User: The target is probable neutral protease 2 homolog ARB_03949 from Arthroderma benhamiae.

Target sequence: TKIVGGSCNQNTLRATQNALGNSARLAQAASRAASQNAAKFQEYFRTNDANAKQRVIARLNSVARESSSANGGSTTYYCSDTMGGCKPRVLAYTLPSRNLVVNCPIYYNLPPLTKQCHAQDQATTTLHEFTHNPAVASPHCQDYAYGYQQCISLPAAKAVQNADNYALFANGMFYSLFTIIF

Starting minibinder: SLLEQFEEVIVQIRQLMRDYVKAGDLPEPLQEGAEKLRDADDAEFFSDEPDNDQFYVHLLIFLAYADPEYFDLLMKLAHLNQQHEAEEAANQ

Folding the sequences together gives this model.
Amino acid sequence: TKIVGGSCNQNTLRATQNALGNSARLAQAASRAASQNAAKFQEYFRTNDANAKQRVIARLNSVARESSSANGGSTTYYCSDTMGGCKPRVLAYTLPSRNLVVNCPIYYNLPPLTKQCHAQDQATTTLHEFTHNPAVASPHCQDYAYGYQQCISLPAAKAVQNADNYALFANGMFYSLFTIIF
Amino acid sequence: SLLEQFEEVIVQIRQLMRDYVKAGDLPEPLQEGAEKLRDADDAEFFSDEPDNDQFYVHLLIFLAYADPEYFDLLMKLAHLNQQHEAEEAANQ
């Protein structure tokens, strides 16, 4: 992922770099968890079909590779909305035809990582956006639903292709254990 | 018992977290928090204080990625928690 330095100030550059690192680690760990916890996989992706599982695992692995590829990979990442695609409630967006991801102003109001299960943070928002980039994972995900309840209500074919199901899985897999440990 | 298995896994997870903080083999974003907590007792280290929340969540995710033993303990804890929830649902 290549960050467009001219779109960043010191704070937004640091936040974006941190989110890329955390997104990569979350995606890789989530990929391992998908192969090892059938109950959690079914909770978020609404099936345990072997083909569906392999597609989810492959997508998470590709997100991890892209997000960890500093100054490389296939994605151009903007810290700010130089192209005017942001809407008032949009955290970030992807232009699939141009392999671009853009953080919107409200992205920087999120914590880097949340401790609240199924809450939004910078890392899982970035993970979510990478699933929309066909150069990272093909076919790219859609936005059929947002939020835990709506996402787990999707039929399996849509859940596997819904960007927010990946972000919720990555968060829910590990955050649900935080309060048990602490 | 299920409670004993929970306790055993949690103790191991907590010990690994303490070992990493003490050794200092952590990426730069975790170094300041690790230095702050290196000599803390268990009550301070595992406190649910808001100021430490970002460090703990970051450490949890980093170790889940970087340490296969830590990851395996997390998966065992997740399985035990699923058993516990299933047993509670069955008893309602």

All structures and binding changes here are computed predictions, not measurements.

The first trial makes Y56L and Q82E. Binder Y56 (helix 4) touches target F178 and F182, while Q82 (helix 5) hydrogen-bonds to target N37 and touches K40. Does the variant retain, exceed or fall short of the start's predicted binding?

Expert: It retains it, and neither mutation is kept. L56 reaches the same phenylalanines, suggesting that a ring is unnecessary there. E82 keeps the bond to N37 but leaves K40.

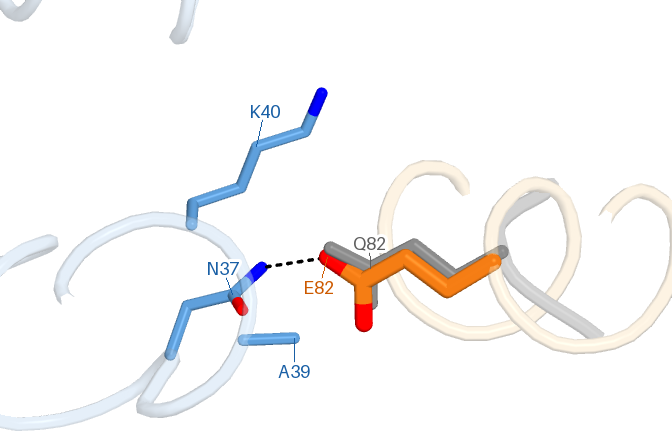
Q82E beside target N37, A39 and K40, with the old side chain gray, the new one orange and target residues blue. Each close-up shows one of several predicted models, with close polar atoms joined by dashes; only those that persist from model to model count as bonds in the text.

User: In helix 4, V57 touches target L113, K115 and F178, and L60 touches target F174 and F178. Are V57L and L60F likely to harm binding?

Expert: No, they are predicted to help slightly, and both carry forward. L57 adds target T114, while F60 adds target L177 and I181. The larger side chains probably cover this mostly hydrophobic surface better.

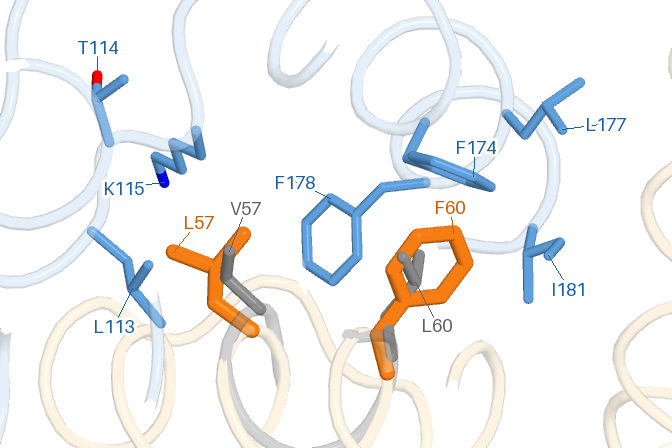
V57L and L60F with target L113, T114, K115, F174, L177, F178 and I181.

User: Also in helix 4, H58 hydrogen-bonds to target R25, and Y65 touches target R25 and Q28, its backbone bonding to R32. Does H58W with Y65D outperform the best design so far?

Expert: No, they are predicted to perform alike, so neither is kept. W58 trades its bond for contact with target N18 and L113. D65 keeps the tyrosine's partners and adds a salt bridge to R32. Gains and losses may cancel.

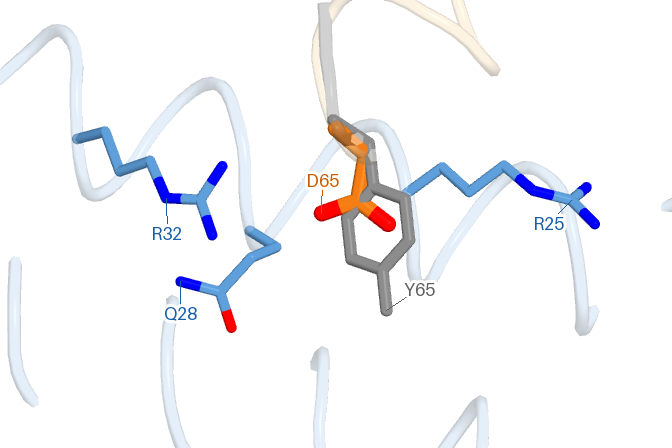
Y65D with target R25, Q28 and R32.

User: P29 (helix 2) has no lasting target contact, and F62 (helix 4) rests against target R25. Do P29F and F62Y reduce affinity?

Expert: No, they raise predicted affinity, and both are kept. F29 and Y62 each lie against R25, and binder H58 shifts its bond from R25 to target N18. Aromatic rings suit arginine's flat guanidinium group, which may explain the gain, though neither mutation is tested alone.

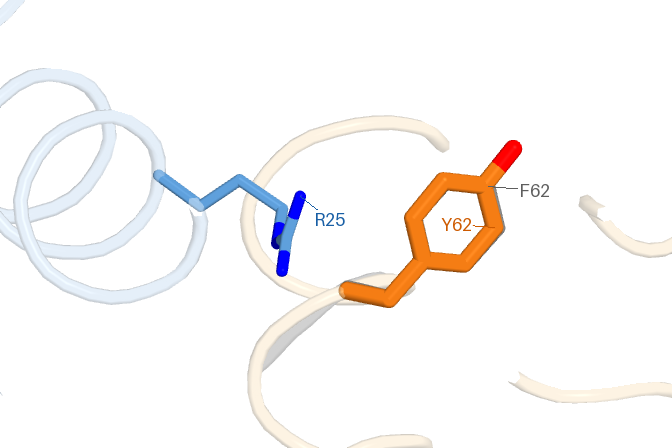
F62Y with target R25.

User: D53 (helix 4) forms a salt bridge with target K115, and H58 bonds to target N18 and N22 and touches L113. How do D53Q and H58E compare with the best design so far?

Expert: They retain its predicted binding and are not adopted. Q53 hydrogen-bonds to K115, perhaps standing in for the salt bridge. E58 keeps N18 and L113 but loses N22.

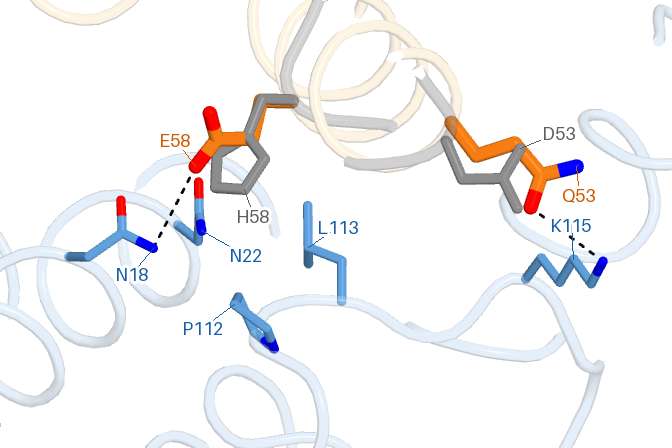
H58E and D53Q with target N18, N22, P112, L113 and K115.

User: Is D53Q with Y56L likely to be harmful, given that D53 pairs with target K115 and Y56 touches target F178 and F182?

Expert: No, a slight benefit is predicted, and both carry forward. Q53 moves from K115 to F178, while L56 keeps the tyrosine's partners. Each mutation appeared earlier in a neutral pair, and the contacts do not clearly explain this gain.

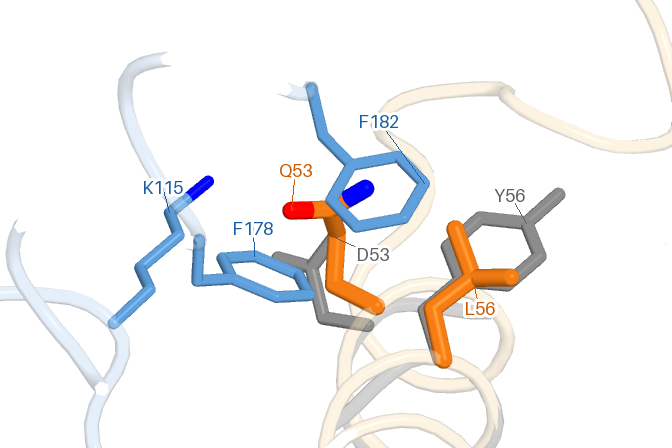
Y56L and D53Q with target K115, F178 and F182.

User: R14 (helix 1) bonds to the backbone of target I181, and F29 lies against target R25. Does R14K with F29H outperform the best design so far?

Expert: No, modelled binding is similar, so neither stays. K14 rests against target I181 and F182, and H29 hydrogen-bonds to R25. Each seems to exchange one interaction for a comparable one.

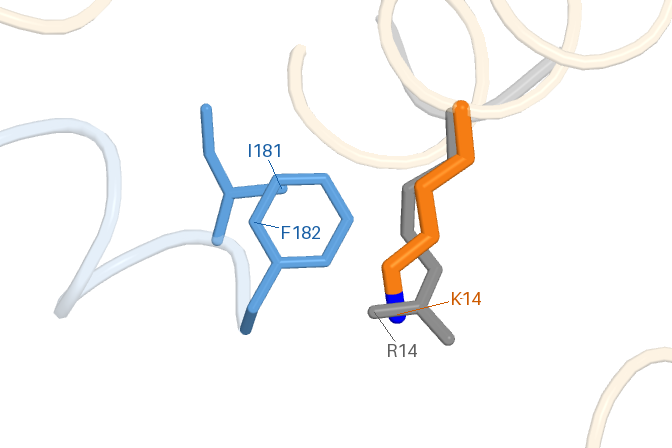
R14K with target I181 and F182.

User: F60 touches target F174, L177, F178 and I181, and M75 (helix 5) touches target A33 and M173. Do F60M and M75F reduce affinity?

Expert: Yes, predicted affinity falls, and both are dropped. M60 loses L177 and I181, while F75 turns to the target's polar Q36 and N37. Either loss of hydrophobic contact could be responsible.

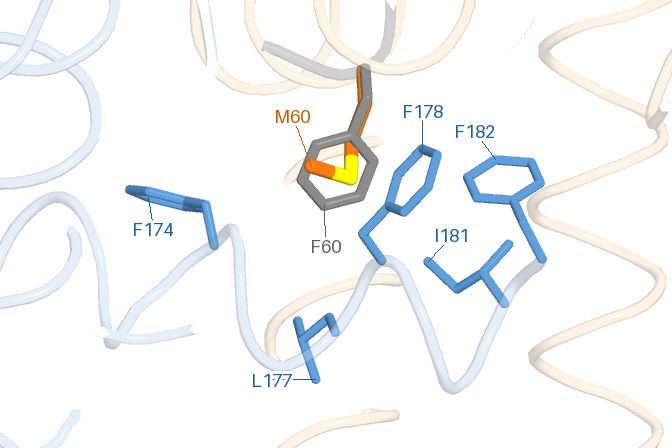
F60M with target F174, L177, F178, I181 and F182.

User: I61 (helix 4) touches target L26 and Y175, and M75 meets target A33 and M173. Do I61N and M75L retain, exceed or fall short of the best design so far?

Expert: They fall far short in predicted binding and are discarded. N61 still touches L26 and bonds to target N22 but loses Y175. L75 leaves its partners for target Q36. A polar amide in a hydrophobic spot is probably costly, though losing the methionine may matter too.

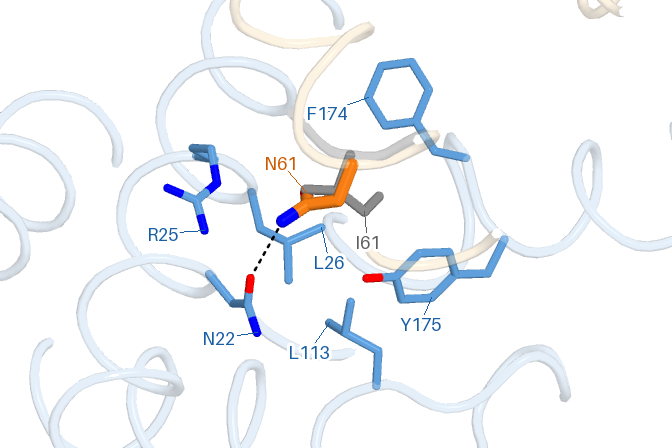
I61N with target N22, R25, L26, L113, F174 and Y175.

User: Q54 (helix 4) touches target P112 and bonds to the backbone of L113, while F60 spans target F174, L177, F178 and I181. Are Q54I and F60L likely to harm binding?

Expert: Yes, they are predicted to be harmful, and neither is kept. I54, whose side chain cannot hydrogen-bond, makes no stable contact, and L60 reaches only F178. Both losses plausibly contribute.

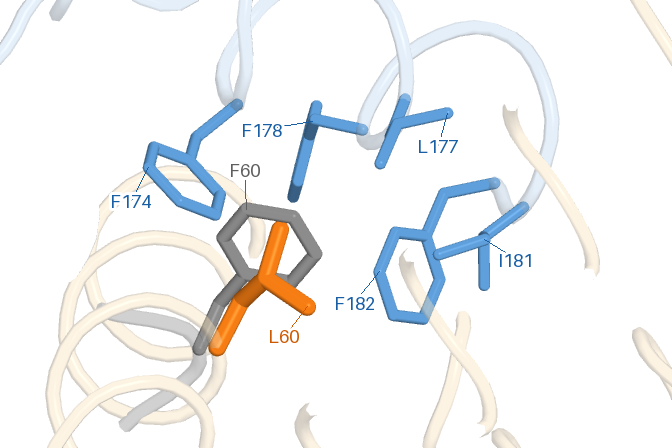
F60L with target F174, L177, F178, I181 and F182.

User: H58 contacts target N18, N22 and L113, and N81 (helix 5) touches target I180. Does H58E with N81K outperform the best design so far?

Expert: No, they are expected to bind alike, so the design is unchanged. E58 again keeps N18 and L113, suggesting that the N22 bond is dispensable. K81 still touches I180.

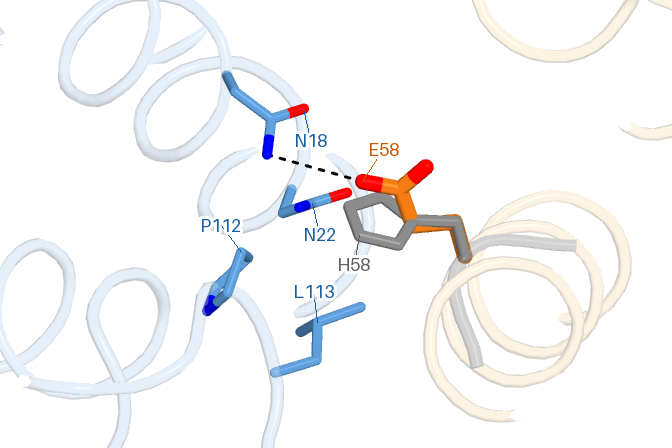
H58E with target N18, N22, P112 and L113.

User: F29 leans on target R25, and H58 bonds to target N18 and N22 beside L113. Do F29E and H58Q reduce affinity?

Expert: Yes, predicted affinity drops sharply, and both are rejected. Q58 preserves the histidine's contacts, but E29 loses R25 despite its opposite charge. Binder I13, R14 and M17 also lose contacts at target I181 and F182. Losing the ring is the likelier cause, although this pair does not isolate it.

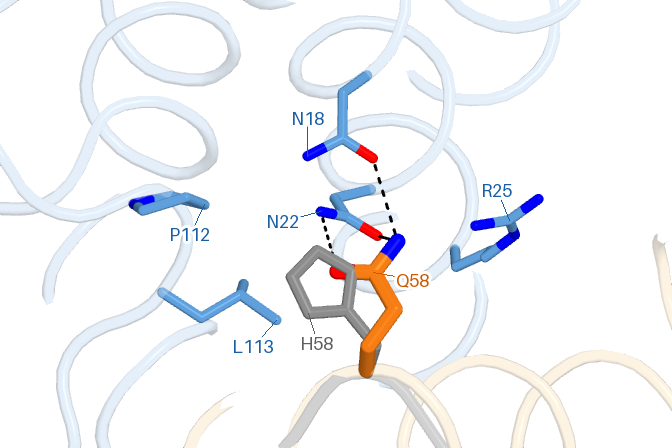
H58Q with target N18, N22, R25, P112 and L113.

User: With F29 against target R25 and Q82 bonded to target N37, how do F29Y and Q82K compare with the best design so far?

Expert: They retain its predicted binding and are not kept. Y29 stays against R25 and adds a hydrogen bond, though binder Y62 loses that arginine. K82 trades N37 for target A39. This fits a preference for a ring at position 29.

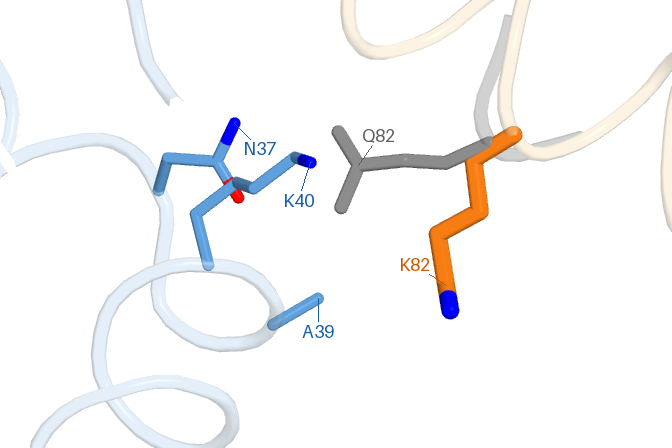
Q82K with target N37, A39 and K40.

User: L56 touches target F178 and F182, and D72 (helix 5) only grazes target Q36. Are L56Y and D72A likely to be harmful?

Expert: No, they are predicted to be neutral, and neither carries forward. Y56 meets the same phenylalanines, and A72 has no consistent partner. Leucine and tyrosine both seem adequate at position 56.

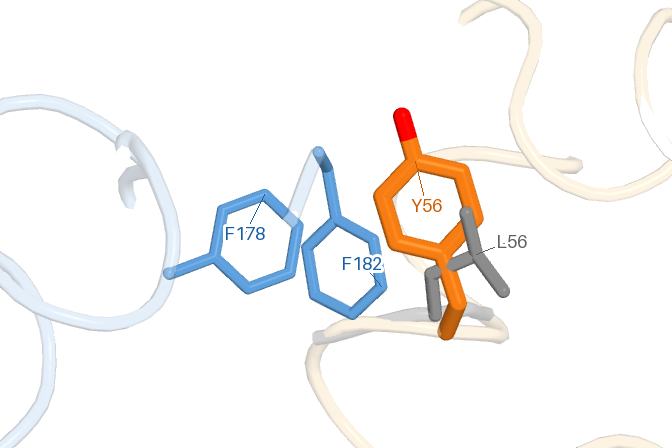
L56Y with target F178 and F182.

User: Q53 touches target F178, and L74 (helix 5) touches target F174 and L177. Does Q53S with L74M outperform the best design so far?

Expert: No, computed binding is about equal, so neither is adopted. S53 moves to target K115, and M74 keeps the leucine's partners, probably because it is similarly hydrophobic.

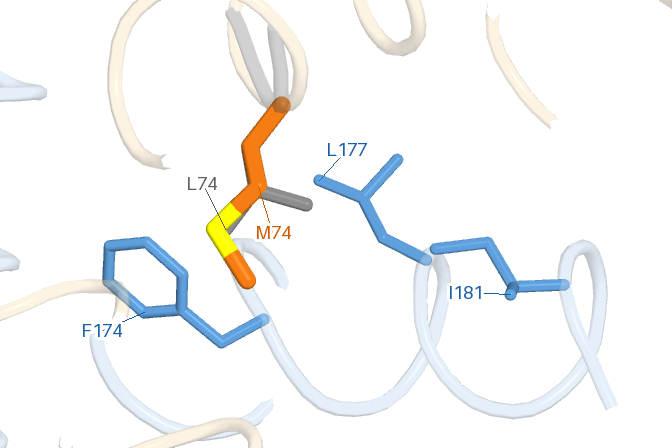
L74M with target F174, L177 and I181.

User: Which design is best overall, and what does this target want from a binder?

Expert: The best carries P29F, D53Q, Y56L, V57L, L60F and F62Y. Its predicted binding is far better than the start's, and its interface is modelled with confidence.

Final sequence: SLLEQFEEVIVQIRQLMRDYVKAGDLPEFLQEGAEKLRDADDAEFFSDEPDNQQFLLHLFIYLAYADPEYFDLLMKLAHLNQQHEAEEAANQ

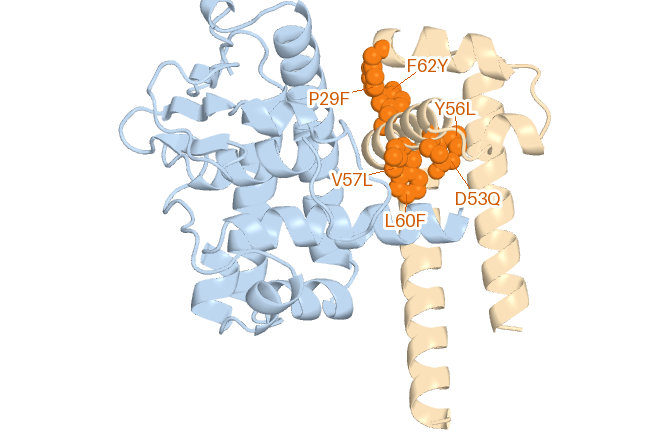
The final complex, with the target pale blue, the binder pale orange and side chains that differ from the start as orange spheres.

The predictions favor broad hydrophobic coverage of the target from M173 to F182, chiefly by binder helices 4 and 5, with helix 1 at the tip. That means leucine at binder position 57, phenylalanine at 60, isoleucine at 61 and methionine at 75. They also favor rings at 29 and 62 against target R25, and glutamine at 54 bonded to the backbone of target L113. Because mutations come in pairs, these individual preferences are inferences.

Binder positions 14, 53, 56, 65, 72, 74, 81 and 82 tolerate the substitutions tried, and 58 accepts tryptophan or glutamate. The changes to avoid are those in the poorer variants: a smaller side chain at 60, a polar one at 61, replacing M75, removing the hydrogen bond at 54, and glutamate at 29 together with glutamine at 58.